Client: The target is chromosome partitioning protein ParB from Alphaproteobacteria.

Target sequence: MARNEPVQIHEISVDEIYVPAPRRKTLKDAKVEELAEDILENGQLRPIQVRLGKDRYVLIEGYHRLQACMSLGEKIIEAYIVQAKKF

Starting nanobody, numbered sequentially: QVKLEESGGGLVQAGRSLRLSCAASEHLDEFYNMGWFRQAPGKERESVAVIDLIDDDTSYADSVKGRFTISRDNAKKTLYLQMNSLKPEDTAVYYCAALLILNLDEISWGQGTQVTVSS

Folding the sequences together gives this model.
Amino acid sequence: MARNEPVQIHEISVDEIYVPAPRRKTLKDAKVEELAEDILENGQLRPIQVRLGKDRYVLIEGYHRLQACMSLGEKIIEAYIVQAKKF
Amino acid sequence: QVKLEESGGGLVQAGRSLRLSCAASEHLDEFYNMGWFRQAPGKERESVAVIDLIDDDTSYADSVKGRFTISRDNAKKTLYLQMNSLKPEDTAVYYCAALLILNLDEISWGQGTQVTVSS
């Protein structure tokens, strides 16, 4: 729902992010390579979105950006921590 | 396209129990959330019970806490709602709902199953 809370960017470990299996099946290597080149030239321009889970973060959006950062050897990534969508 | 099919509704006396089933066309690991909603005549559809399938975290409307239990069986691709101590106020069409991990903008709905609780 519409809340006026500030959105804060967090730096989180890529090792703490769970990617659900259906999302992992969407991986496109060419897109990862394109994003990795863009990150090398321009930096990470958009944080990914995660939510807090039980023992880790759960990826909501930005799978290819996550994979691109990991392919470049980055151990941390910028993320928004969002509320899980509920009905 | 995801299909959800509810069953288990019917006419039941107050104080008795029913178990609703929702058979999904996809394995339940494809969904982020599933839940049960209900709509009584002249009222808006309301949330009854929801489960986060990533973490198995459940939530219930205050009016059903302690009486209703949401659960699932992954092998059968089925979501359940155990409804105990039924009251006339529980009379409604009950709908299964699901949210796909790959399409968080669209809720899938079943056709609904009627539950009628007589006093």
């Amino acid at each position: 729902m519409a809340r006026n809370e500030p959105v804060q960017i967090h730096e989180i470990s890529v090792d703490e992010i769970y990617v659900p299996a259906p999302r992992r099946k969407t991986l496109k290597d060419a897109k990862v390579e394109e994003l990795a080149e863009d990150i090398l030239e321009n930096g990470q321009l958009r944080p990914i979105q995660v939510r807090l889970g039980k023992d880790r973060y759960v990826l909501i959006e930005g799978y290819h950006r996550l994979q691109a950062c990991m392919s470049l050897g980055e151990k941390i990534i910028e993320a928004y921590i969002v509320q899980a969508k509920k009905f | 396209q995801v299909k959800l099919e509810e069953s288990g509704g019917g006419l039941v006396q107050a104080g008795r129990s029913l178990r609703l089933s929702c058979a999904a066309s996809e394995h339940l690991d494809e969904f982020y959330n599933m839940g049960w909603f209900r709509q009584a005549p002249g009222k808006e559809r309301e949330s009854v019970a929801v489960i986060d399938l990533i973490d198995d975290d459940t939530s219930y409307a205050d009016s059903v806490k302690g009486r209703f239990t949401i659960s699932r069986d992954n092998a059968k691709k089925t979501l359940y709602l155990q409804m105990n101590s039924l009251k006339p106020e529980d009379t409604a069409v009950y709908y299964c709902a699901a949210l796909l991990i790959l399409n968080l903008d669209e809720i899938s709905w079943g056709q609904g199953t009627q539950v009628t609780v007589s006093s």

Consultant: All structures and binding changes here are computed predictions, not observations.

Client: True or false: the nanobody swap L102R boosts predicted affinity.

Consultant: False; it goes down. Binder L102, in CDR3, rests against target P22, R23 and T26, and with arginine no reliable pose emerges. A positive charge probably sits badly beside target R23. The starting design remains the incumbent.

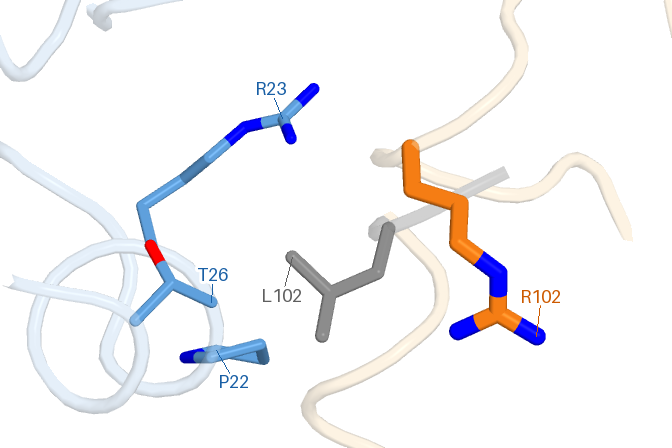
L102R beside target P22, R23 and T26, with the old side chain gray, the new one orange and target residues blue. Only one of the repeated predictions is pictured each time, with dashes for its possible hydrogen bonds; the description keeps to bonds found in a majority of the models.

Client: Categorise D55N/L104Q: affinity-enhancing, affinity-reducing or affinity-neutral.

Consultant: Affinity-reducing, as modelled. Binder D55, in CDR2, forms salt bridges with target R51 and R56 and a backbone hydrogen bond to target K54. Binder L104 has a backbone hydrogen bond to target K85. The new contacts are uncertain. Removing an acid from this basic patch may hurt, but either swap could be responsible.

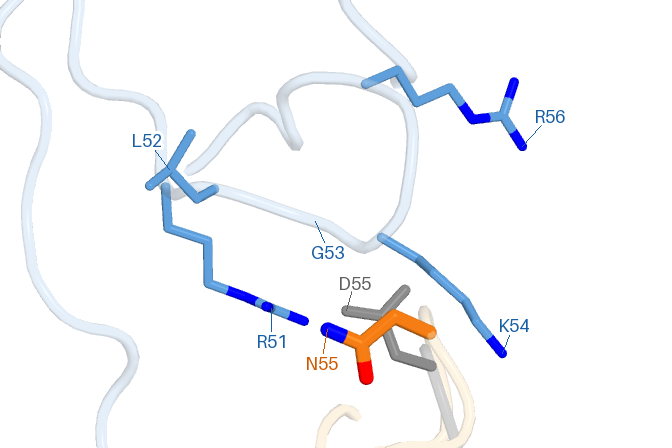
D55N near target R51, K54 and R56.

Client: Evaluate D55K: better binder, worse binder or equivalent?

Consultant: A worse binder, by prediction. The design cannot be placed with confidence, but lysine presumably meets repulsion from the target arginines that attract aspartate.

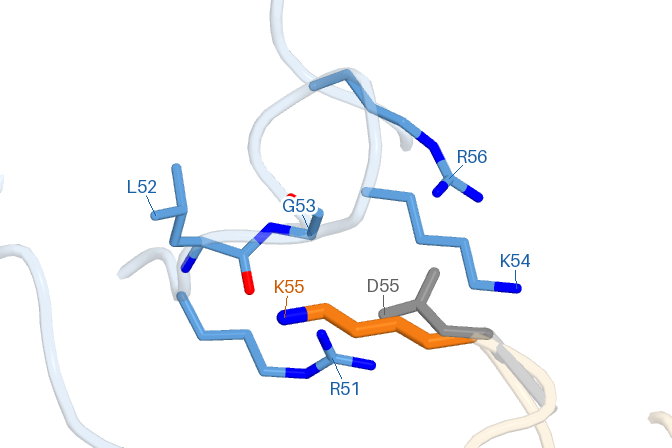
D55K, laid onto the incumbent's pose, near target R51, K54 and R56.

Client: How does I54Y/I107L stack up against the incumbent?

Consultant: Roughly level in predicted binding, so it isn't kept. Binder Y54 retains isoleucine's contact with target V58, reaches target Y18 and hydrogen-bonds to the target's own D55. Binder 107 still touches target F87. Among other shifts, the binder's D55 loses its salt bridges, so gains and losses may cancel.

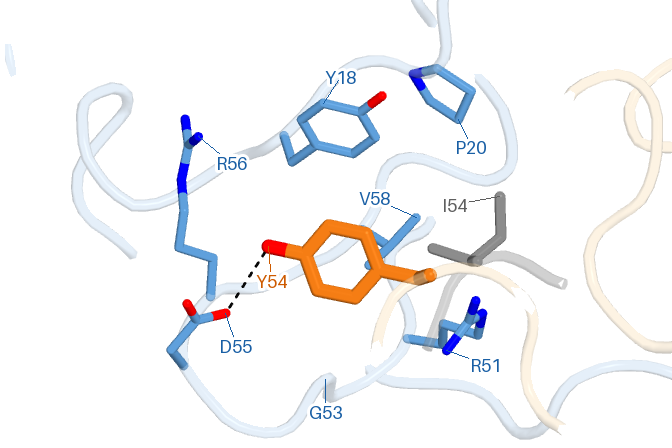
I54Y with target Y18, D55 and V58.

Client: True or false: G35A/D52T raises expected affinity.

Consultant: False; it falls. Binder D52 forms a salt bridge with target R51, while binder G35 only grazes target F87. No dependable pose results. Losing the charge pair is a plausible cause, though crowding by the added methyl at 35 is possible too.

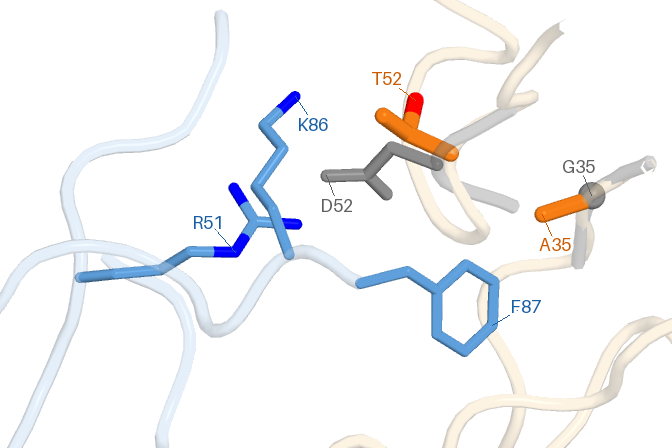
G35A/D52T, overlaid on the incumbent's pose, with target R51, K86 and F87.

Client: Is N33D affinity-enhancing, affinity-reducing or affinity-neutral?

Consultant: Neutral in the prediction, so the incumbent stays. Binder residue 33 keeps touching target F87 and gains a salt bridge to target R51, while binder D55 loses its own bridge to that arginine. It looks like an exchange of partners with no net gain.

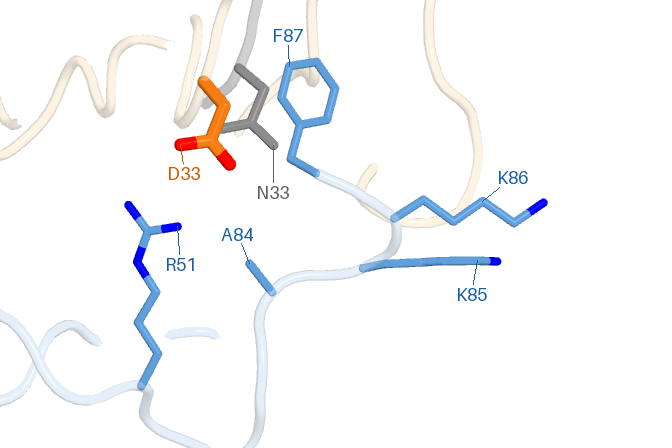
N33D beside target R51 and F87.

Client: Evaluate L99F/D105H: better, worse or equivalent?

Consultant: Worse, as computed. Binder L99 lies against target K85 and F87, and binder D105 just brushes that lysine. The design's placement is unresolved, so contacts cannot tell us whether the bulkier ring or the lost acid matters more.

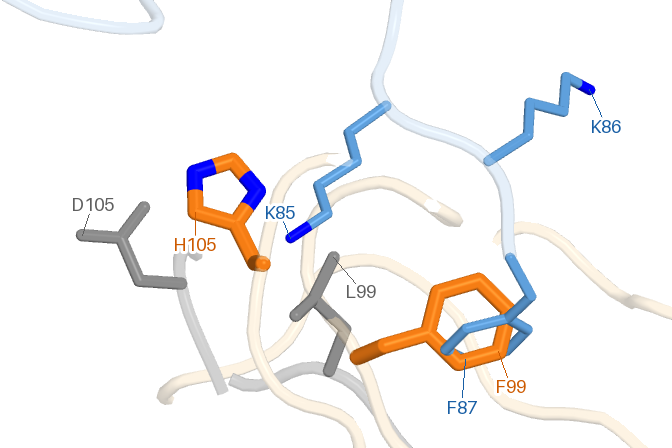
L99F/D105H, laid onto the incumbent's pose, near target K85, K86 and F87.

Client: How does L102I/I107F compare with the incumbent?

Consultant: About level in modelled binding, and not adopted. Binder I102 holds target P22 but lets go of R23 and T26. Binder F107 meets target F87 as isoleucine does, while binder L99 loses that contact. The larger hydrophobic residue seems tolerated, without evident benefit.

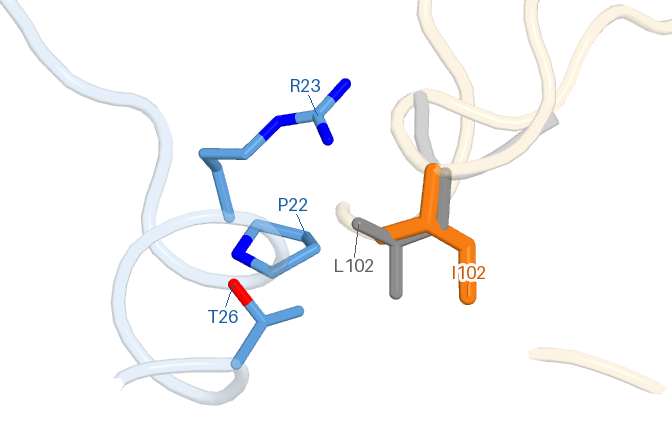
L102I with target P22, R23 and T26.

Client: True or false: L104I improves predicted affinity.

Consultant: False; it stays level. Binder residue 104 trades its backbone hydrogen bond to target K85 for nonpolar contact with target I60, and binder L99 also parts from that lysine. The trade appears even, and leucine stays.

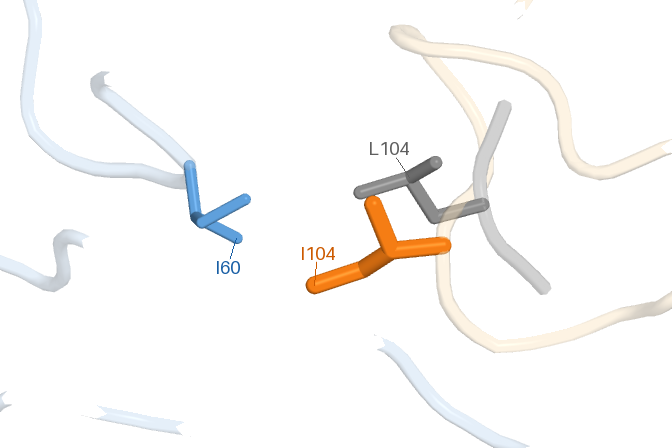
L104I beside target I60.

Client: Which category fits L102V: enhancing, reducing or neutral?

Consultant: Neutral for computed affinity, leaving the incumbent in place. The shorter valine touches only target P22, and binder L99 and L104 lose their contacts with target K85. Taken with the isoleucine and arginine designs, this suggests that nonpolar contact with the proline is enough at 102.

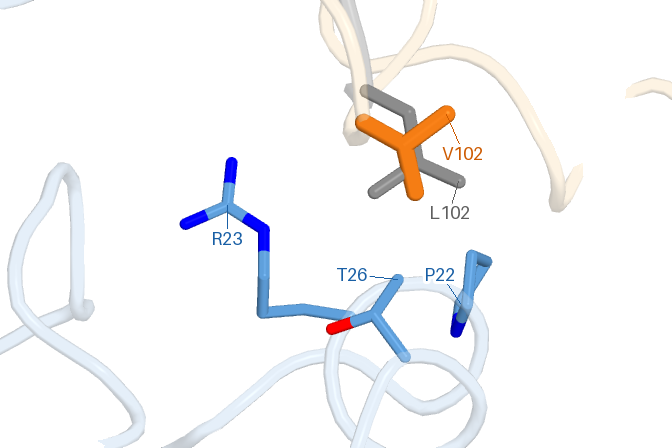
L102V near target P22, R23 and T26.

Client: Is D55Y/L99F a better, worse or equivalent binder?

Consultant: Far worse, by prediction. It removes the acid facing target R51 and R56 and enlarges the side chain beside target K85 and F87, and no trustworthy pose remains. That fits the earlier setbacks without an acid at 55, but neither swap is tested alone.

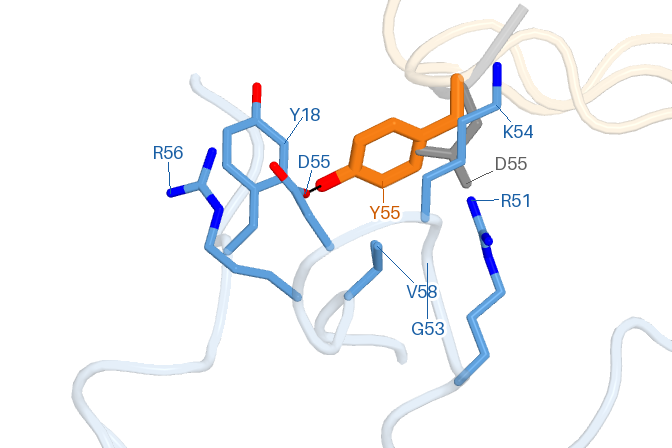
D55Y among target Y18, R51, K54 and R56.

Client: Where does N33D/D52G stand against the incumbent?

Consultant: Behind it on expected binding. The new geometry is unclear, but N33D alone is neutral, which points to D52G. An acid at binder 33 apparently cannot replace the one at 52 as a partner for target R51, though glycine may also loosen the loop.

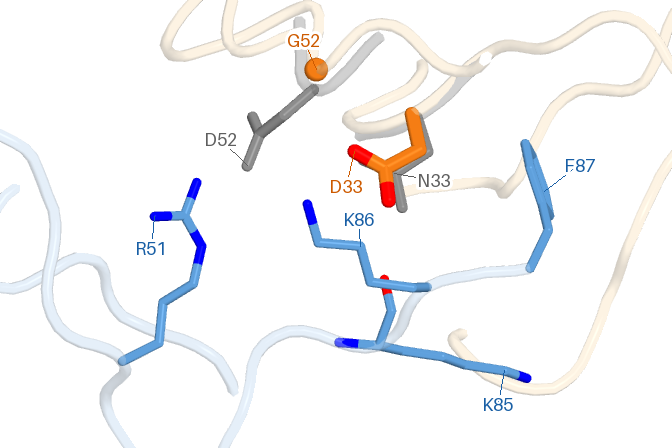
N33D/D52G, superimposed on the incumbent's pose, with target R51 and F87.

Client: True or false: D55E/D56G boosts modelled affinity.

Consultant: True, by a large margin, and this becomes the incumbent. Binder E55 keeps the salt bridge to target R56, though not R51. It lies against target G53, K54 and V58 and hydrogen-bonds to the K54 backbone. Binder D57 gains a salt bridge to target K54, while binder L99 and L104 lose contact with target K85.

Binder residue 56 has no steady target contact before or after. Glutamate's longer reach may improve the fit, or glycine may let the loop adjust, so the credit belongs to the pair.

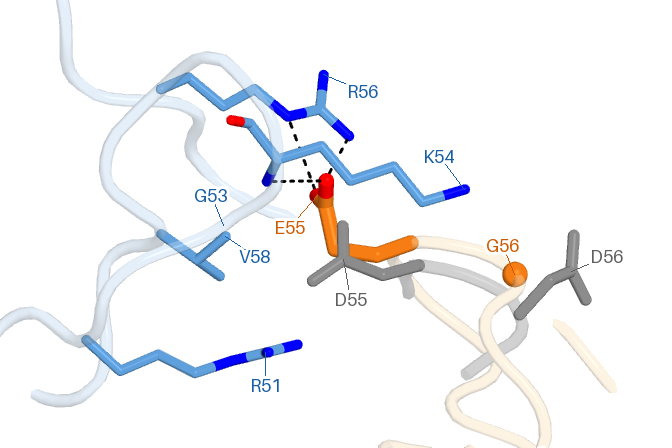
D55E/D56G with target G53, K54, R56 and V58.

Client: Categorise E30S/N33K on this incumbent: enhancing, reducing or neutral.

Consultant: Strongly affinity-reducing, as predicted. Binder E30 touches target P22 and binder N33 touches target F87, but the new design finds no convincing pose. Since aspartate at 33 can reach target R51, lysine there may be repelled. E30S could contribute as well.

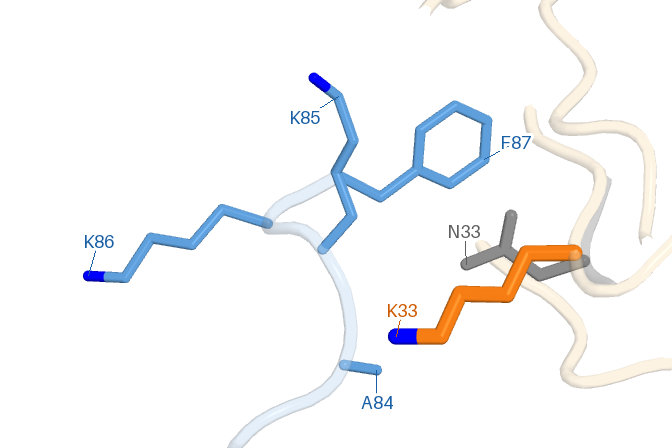
N33K near target A84, K85, K86 and F87.

Client: Evaluate L99R: better binder, worse binder or equivalent?

Consultant: A better binder in the prediction, and the swap is carried forward. Leucine touches target F87, whereas arginine lies along target K85 and hydrogen-bonds to the backbone of target K86. Those contacts seem to outweigh the like charge on K85. A basic stretch of target still offers backbone oxygens to a long hydrogen-bond donor.

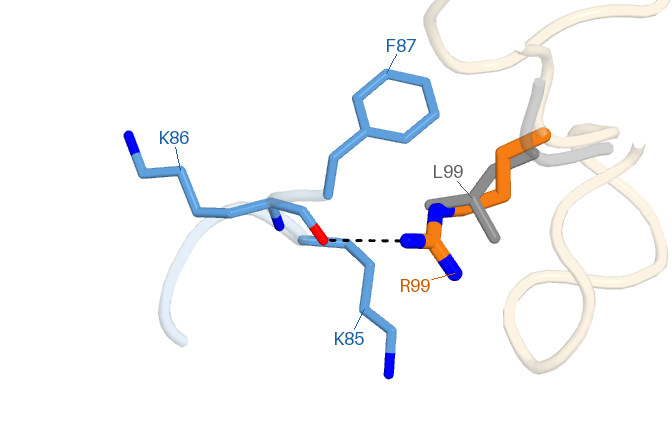
L99R beside target K85, K86 and F87.

Client: How does N33R/D57E stack up against that incumbent?

Consultant: Behind it on computed binding, so both swaps are dropped. Binder R33 keeps asparagine's contacts with target F87 and the K85 backbone, but brings positive charge close to target R51. At binder 57, the salt bridge with target K54 fades to a glancing touch. Binder R99 gains contact with target F87, while it and binder Y32 lose hold of target K85. Repulsion and the lost bridge are both plausible causes.

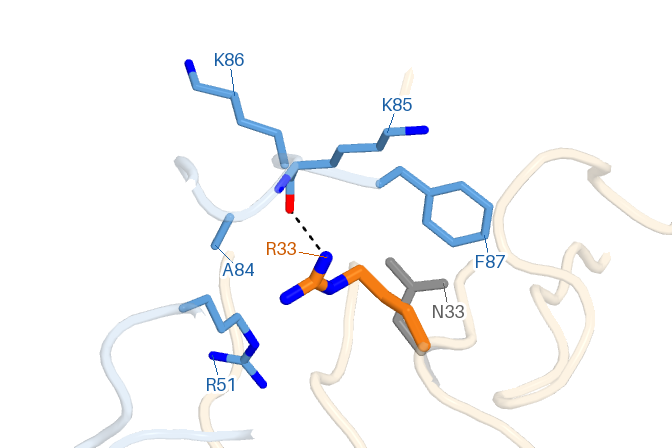
N33R with target R51, K85 and F87.

Client: Which design comes out best overall?

Consultant: D55E/D56G/L99R, which has a confidently modelled interface and is predicted to bind far better than the start.

Its sequence: QVKLEESGGGLVQAGRSLRLSCAASEHLDEFYNMGWFRQAPGKERESVAVIDLIEGDTSYADSVKGRFTISRDNAKKTLYLQMNSLKPEDTAVYYCAARLILNLDEISWGQGTQVTVSS

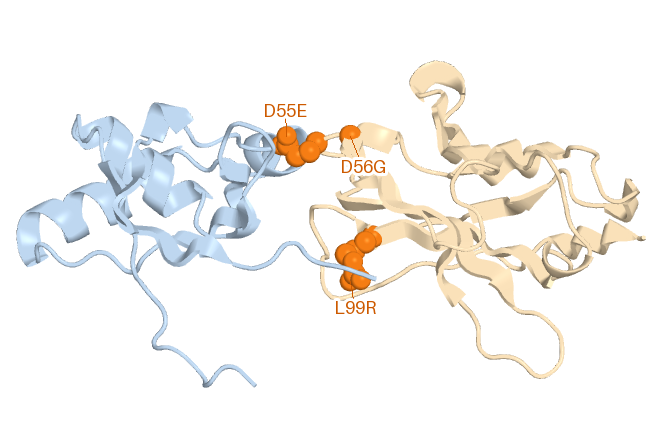
The whole final complex, with the target pale blue, the binder pale orange and side chains that differ from the start as orange spheres.

Client: What does this target want from a binder?

Consultant: The predictions favor an acidic CDR2 against the target's basic patch: binder D52 with target R51, binder E55 with target R56, and binder D57 with target K54. Glutamate at 55 is favored together with glycine at 56.

They also favor arginine at binder 99, reaching the target's K86 backbone. Nearby, binder N33, F37, V50, A97 and I107 form a mostly nonpolar seat for target F87, although several of those positions go untested. Binder Y32 hydrogen-bonds to target R51 and the K85 backbone, binder I54 covers target Y18 and V58, and binder I101 and L102 cover the area around target P22. The hydrophobic alternatives tried at 54, 102, 104 and 107 appear tolerated but bring no predicted gain.

The predictions argue against arginine at binder 102 and lysine at 55. With less certainty, because the swaps come paired, they also disfavor uncharged residues at 52 or 55, positive charge at 33 and phenylalanine at 99.